Interviewer: What surface of the target does the binder cover?

Designer: The target is a DUF3244 domain-containing protein from Bacteroidota. The binder, a 65-residue minibinder, covers a helix, the loop and strand that follow it, and an exposed strand edge. All structures and outcomes here are computed predictions, with no measurement behind them.

Interviewer: Here is the target sequence: MKRTTLICITLILAAFALNAQDQQELVSDCALSIGGRTTYLKDFVIKLPEATSKDNIPVRKENIYLMKKQSYLFTQCNAEDSQGELLIELYDANKIITSSVNKRNGKVYSSVEFSCNKTGLYTIWYTFKDGKKGTGVGIVSLLK

And the starting binder: QMPPGALPLLAALWRRRNRRRRVRQSSDMIMRVDGNGNLLAEIPAYPATEAAAREQLEQYLRAHA

The two are predicted to dock like this:
């Protein structure tokens, strides 16, 4: 009994450690792509299921405090095996400010540089394009 | 104390990371917008240099220490 319990605990701990290492590698690979002139602030690993309908696309919302007269870089990276493309929308309360997608032509940008003009709490909405299942990383950086 | 050969192993891991990306990006362009969300420009991604990449990795590691 004690040996079986110890083995189960050890296997559970090992699974958590492997999962954390995978997420850390995704984030570090994404961070390496950002280039100079930035200071890293936050990262989010985003994993969302496939949408059940076009009217109900899964979304992950993350709050972030931004300061006026600062420029921020929002970088989105997809895991290599992700089916979907990670998108963002930036909200001030219920008002959308910008998106990583040009809605006229559907072009997706992997980075959005936002010049903040109002200090406050903003919300980042992470989705995968067309409601596809996906895994990706969002990184928020301060431009120097 | 770092064991003998750890520096070459760390260097190899660094080169492996730089050569092989586990992530893909949809575009190498940056969408620049103002505080109201007006599109100002589309600019190429800032160049990644070895020094800049090391700085970003160090900042990431410090944030997750």

Each variant makes swaps in the running best binder, and replaces it only if predicted to be better. How does A48V/Q56N compare with the start?

Designer: It is predicted to outperform it, and becomes the running best. Loop residue V48 reaches target S33. In helix 2, Q56 hydrogen-bonds to target G35 and T38, whereas the shorter N56 bonds to the backbone of target A31 and I34. That amide may fit the end of the target helix better, though the swaps share the credit.

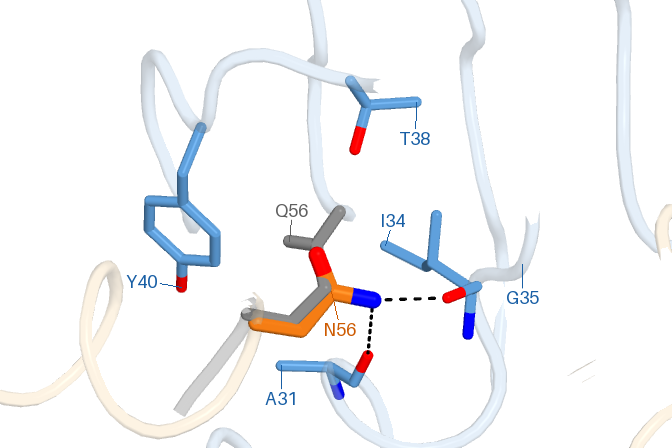
Q56N near target A31, I34, G35 and T38, with the old side chain gray, the new one orange and target residues blue. The close-ups each come from a single predicted structure, whose polar contacts are dashed; only those that persist from model to model count as bonds in the text.

Interviewer: Is E55S predicted to be the better binder?

Designer: Yes, and it carries forward. In helix 2, E55 forms a salt bridge with target K144, while serine has no lasting contact. The contacts don't explain the gain, but the bridge appears dispensable.

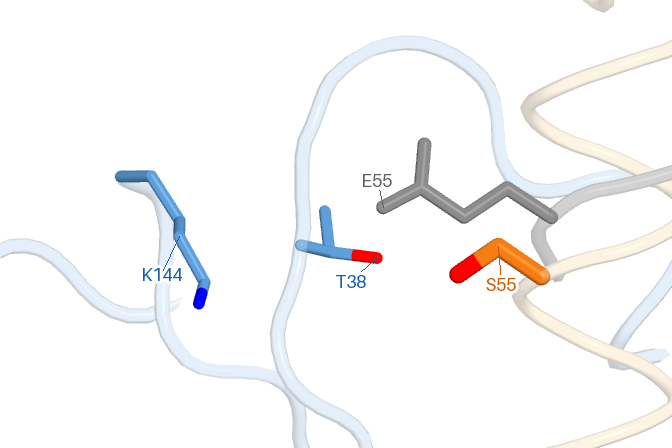
E55S with target T38 and K144.

Interviewer: Evaluate R32V/V33L: better, worse or equivalent?

Designer: Worse, by prediction. Both lie in strand 1, which pairs with the target's strand edge. V32 cannot keep arginine's salt bridge to target E113. L33 retains the backbone pairing but trades target F114 for V112. Either the lost charge or the altered fit could be responsible.

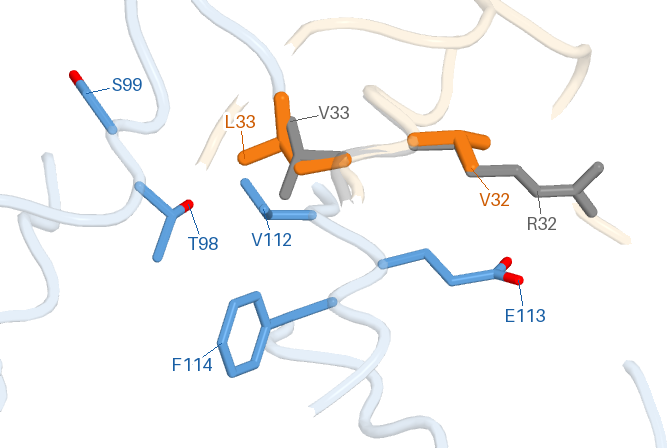
R32V/V33L near target T98, V112, E113 and F114.

Interviewer: How does A52Q compare with the running best?

Designer: Its predicted binding is a close match. In helix 2, alanine only grazes the target loop, while glutamine lies against target G35 and G36 and hydrogen-bonds to T38. Binder N56 and Q59 lose their bonds to that threonine, so the changes may cancel.

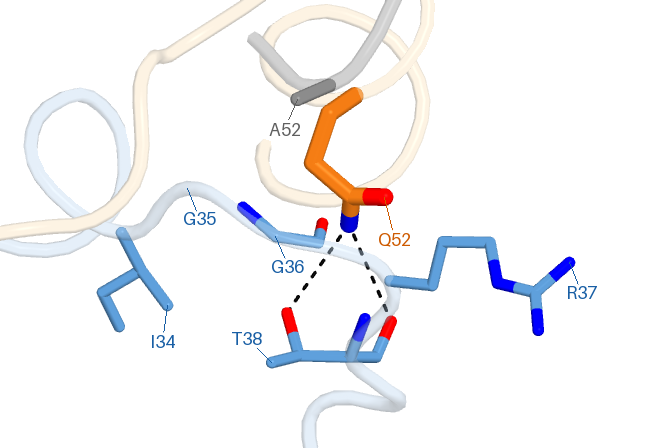
A52Q beside target G35, G36 and T38.

Interviewer: Is A52S/A63L expected to bind better?

Designer: Yes, predicted better, and it becomes the running best. S52 settles against target G35. Near the end of helix 2, L63 meets target Y40 as alanine does, but offers the ring more nonpolar surface. Binder L57 also gains target L32. Snugger packing plausibly helps, though neither swap is isolated.

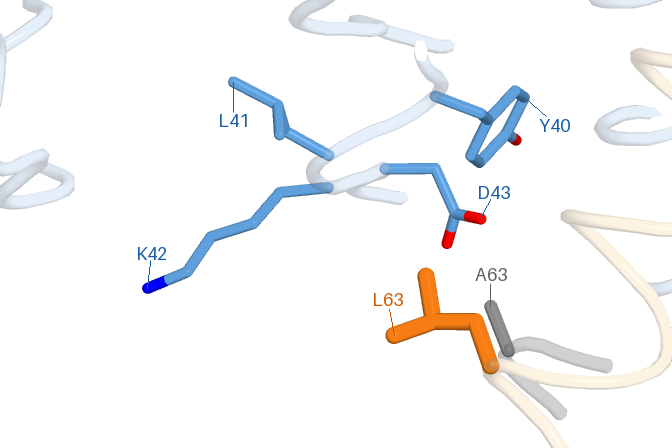
A63L beside target Y40.

Interviewer: What is the verdict on S27T/M31A?

Designer: Equivalent in the model. Loop residue T27 keeps serine's backbone bond to target S110 and adds one to V108. In strand 1, A31 gives up methionine's contact with target N102, but still touches Y109 and pairs with the backbone of S111 and E113.

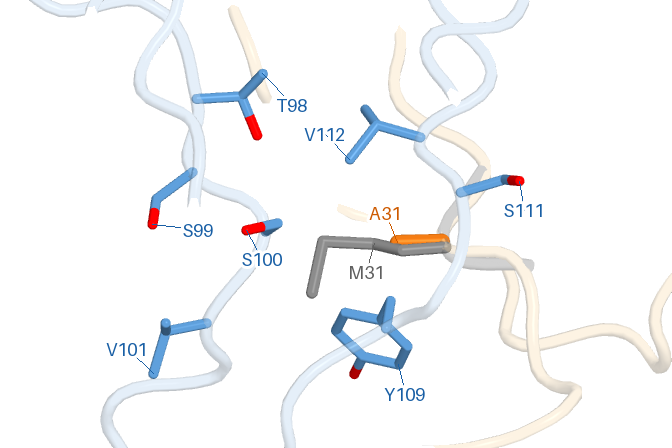
M31A near target Y109 and S111.

Interviewer: Where does G35Y stand?

Designer: It is predicted to fall short. Tyrosine keeps this loop glycine's backbone bond to target S115 and leans on N117, while binder N36 loses its bond to N117. The turn after strand 1 may need glycine's flexibility or small size.

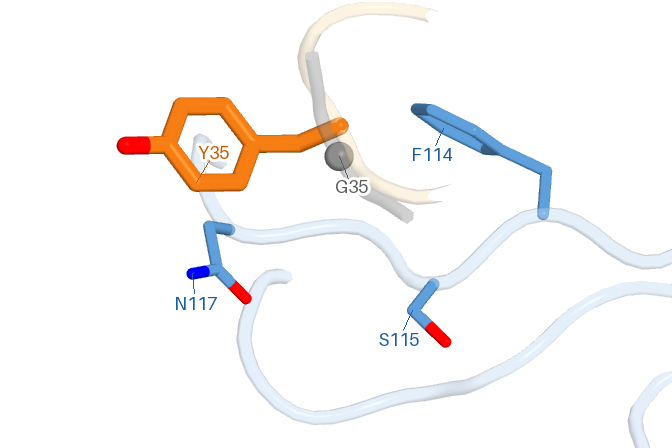
G35Y with target F114, S115 and N117.

Interviewer: Does M31A/Y60V improve predicted binding?

Designer: No, it is comparable. A31 again preserves the strand pairing. In helix 2, V60 loses tyrosine's reach to target Q24 but keeps V27 and Y40, suggesting a smaller hydrophobic group suffices.

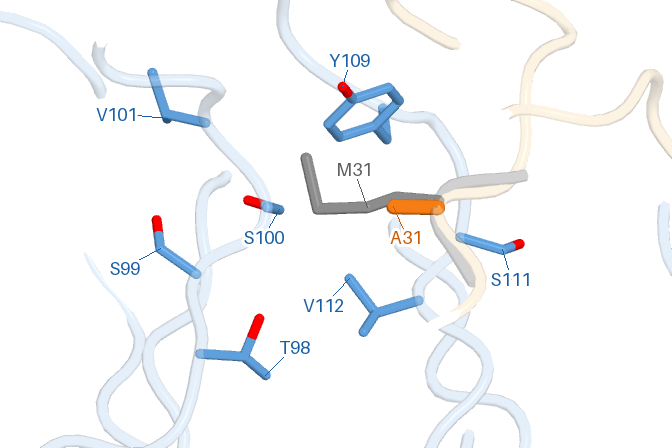
M31A among target T98, S100, Y109 and S111.

Interviewer: Better, worse or equivalent for V23T/Y60L?

Designer: Predicted equivalent. Loop residue T23, shaped much like valine, keeps target L26, D29, C77 and N78, and adds hydrogen bonding to D29. L60 exchanges target Q24 for S28 while holding V27 and Y40. The new bonding may only repay the cost of taking a hydroxyl out of water.

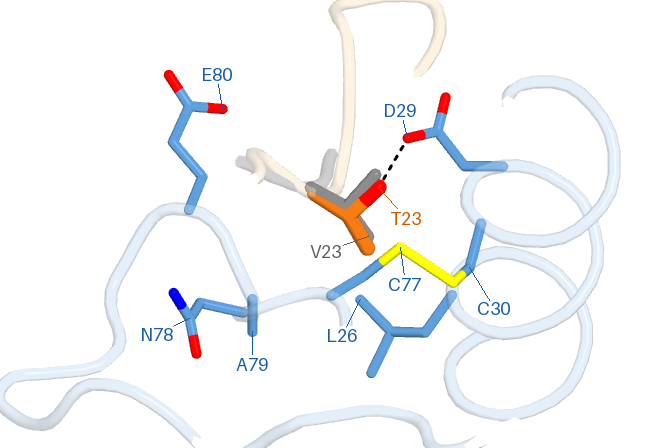
V23T among target L26, D29, C77 and N78.

Interviewer: How does N36D measure up?

Designer: It closely matches the running best in predicted affinity. Aspartate has asparagine's shape and keeps this loop's hydrogen bond to target N117, so the charge seems tolerated.

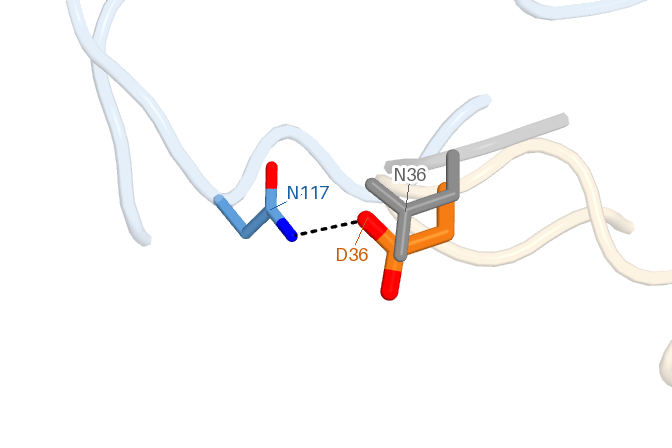
N36D with target N117.

Interviewer: Is M31A/V48A a predicted improvement?

Designer: No, about level. A31 loses target N102 as before, and A48 touches target S33 just as valine does. Valine therefore seems unnecessary here, which hints that N56 matters more in the earlier pair.

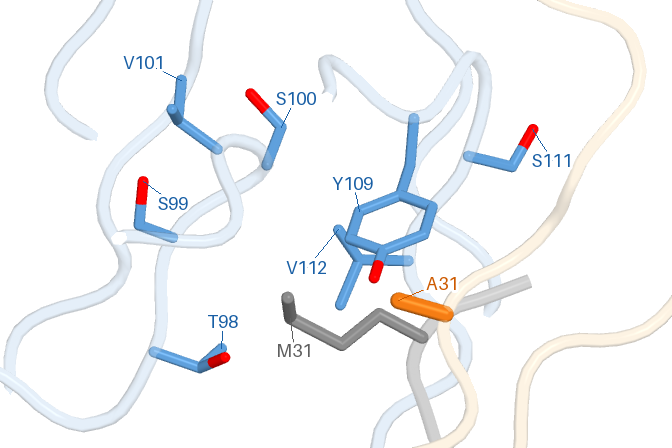
M31A with target S100, V101, Y109 and S111.

Interviewer: Evaluate G35R/A53F.

Designer: A worse binder, the model predicts. R35 hydrogen-bonds to target N117 but loses glycine's backbone bond to S115, and binder V33 loses its S115 pairing too. In helix 2, F53 rests on target L32, which alanine only brushes. Fraying of the strand pairing is a likely cause, consistent with G35Y, though F53 may contribute.

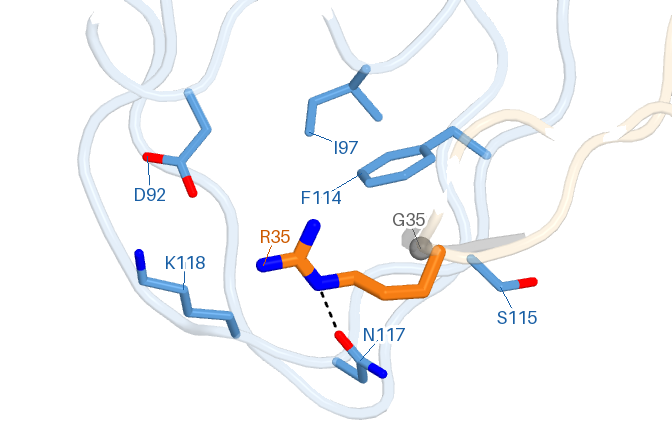
G35R near target S115 and N117.

Interviewer: How does S27P/V48F compare?

Designer: It falls short in the predictions. Proline lacks a backbone NH, and serine's backbone bond to target S110 disappears, as does that of binder S26. The bulky F48 leaves target S33 and only skims L32, while binder P47 loses its backbone bond to target G36. Either loop's disruption could account for it.

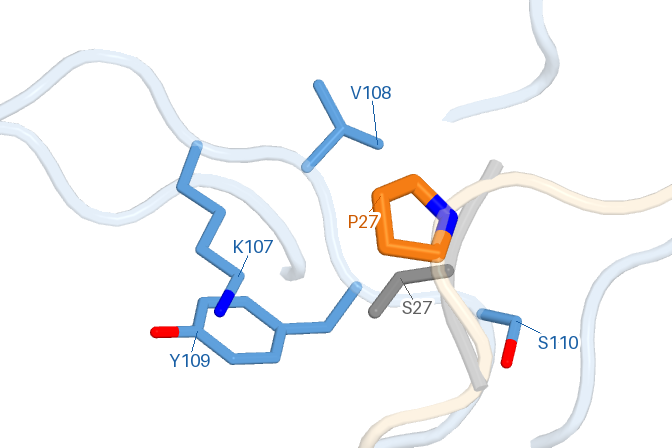
S27P near target K107, V108 and S110.

Interviewer: Is R22N/V48H predicted to bind better?

Designer: No, predicted far worse. Loop residue N22 keeps the backbone bond to target E80, but loses arginine's salt bridge to E25 and backbone bond to D29. H48 still touches target S33, though binder S52 leaves target G35. This acidic patch probably favors a positive charge, but histidine's bulk may also cost.

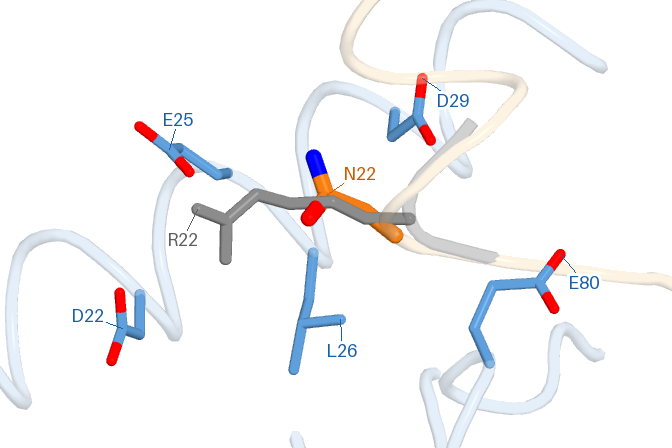
R22N with target E25, D29 and E80.

Interviewer: Your assessment of L39T/S52Y?

Designer: A far worse binder, as modelled. Loop residue L39 hardly reaches target N102, and threonine has no stable contact. Y52 shifts from target G35 to G36 and R37, while binder N56 loses target A31 and binder L57 loses target L32. The ring may prop helix 2 away, although T39 could also unsettle the binder's fold.

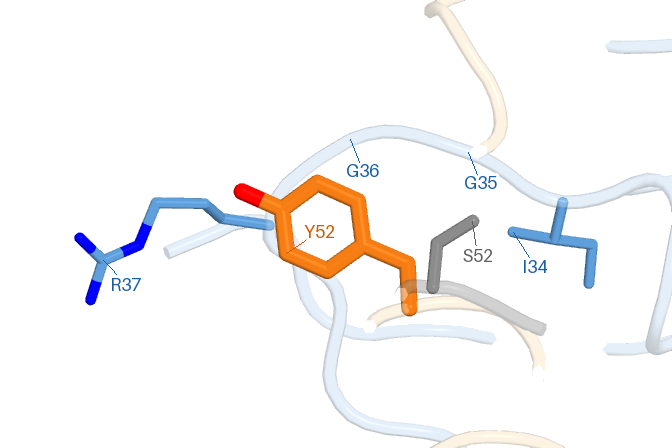
S52Y beside target G35, G36 and R37.

Interviewer: How does M31A alone fare?

Designer: It is predicted to match the running best closely. Target N102 is lost, while Y109 and the pairing with S111 and E113 remain. This position appears to work mainly through its backbone.

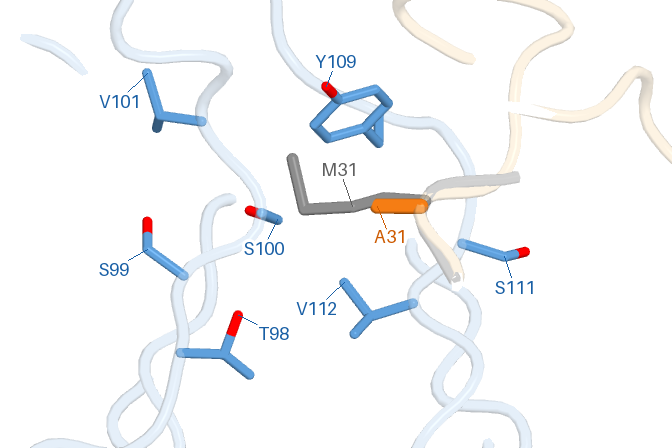
M31A near target S99, Y109, S111 and V112.

Interviewer: Is S26H/Y60L expected to be stronger?

Designer: No, predicted comparable. Loop residue H26 loses serine's hydrogen bond to target E85 and contact with V108, but still touches E85 and keeps the backbone bond to S110. L60 again covers target V27, S28 and Y40, so the aromatic ring seems optional.

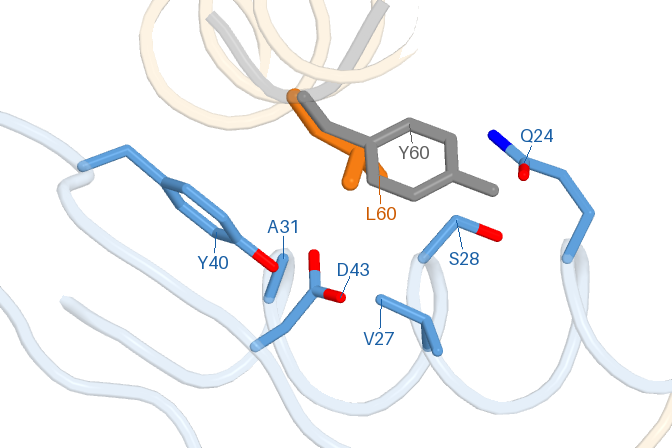
Y60L among target Q24, V27, S28 and Y40.

Interviewer: Evaluate S27T by itself.

Designer: Equivalent, by prediction. Like serine, threonine bonds to target S110 through its backbone, and the extra methyl group seems to matter little.

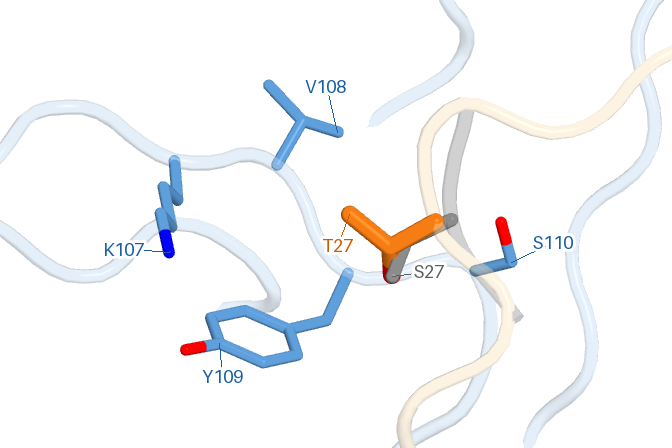
S27T near target V108 and S110.

Interviewer: How does L13M/N36V compare?

Designer: Predicted binding is about the same. In helix 1, leucine only grazes target S28, and methionine has no persistent contact. V36 forfeits the hydrogen bond to target N117, suggesting that bond contributes little.

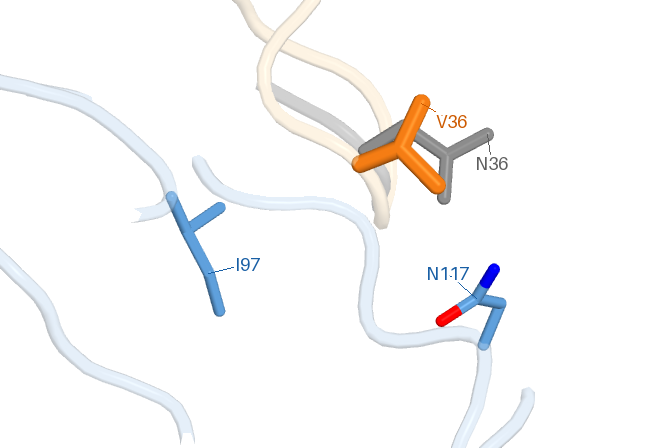
N36V with target I97 and N117.

Interviewer: Which design is best overall?

Designer: The one carrying A48V/A52S/E55S/Q56N/A63L. It is predicted to bind far better than the start, with a confidently modelled interface.

Its sequence is: QMPPGALPLLAALWRRRNRRRRVRQSSDMIMRVDGNGNLLAEIPAYPVTEASARSNLEQYLRLHA

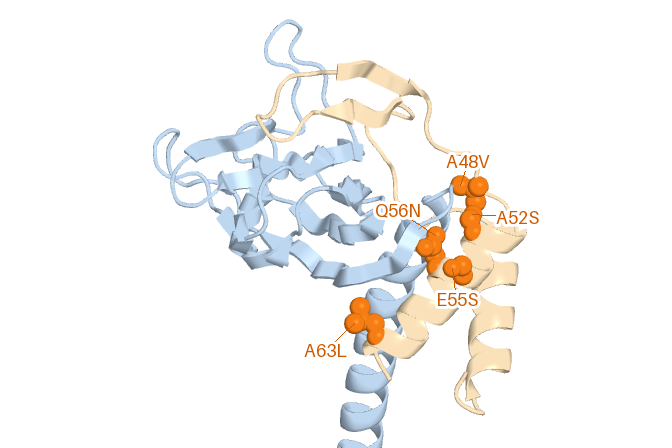
The whole final complex, with the target pale blue, the binder pale orange and side chains that differ from the start as orange spheres.

Interviewer: What does this target want from a binder?

Designer: The predictions favor intact backbone bonding, from binder positions 26 and 27 to target S110 and from 31, 33 and 35 to target S111, E113 and S115. They favor keeping binder G35 and V33, with arginines at 22 and 32 facing target E25 and E113. Along the target's helix and loop, they favor small binder side chains at 48 and 52, serine over glutamate at 55, and asparagine at 56, with hydrophobic groups at 60 and 63 against target Y40. Binder positions 31 and 36 look forgiving.

They disfavor a large side chain at binder 35 and, on evidence from paired swaps only, proline at 27, rings at 48 or 52, and loss of either arginine. Added contacts alone do not reliably improve predicted binding, especially when they displace existing ones.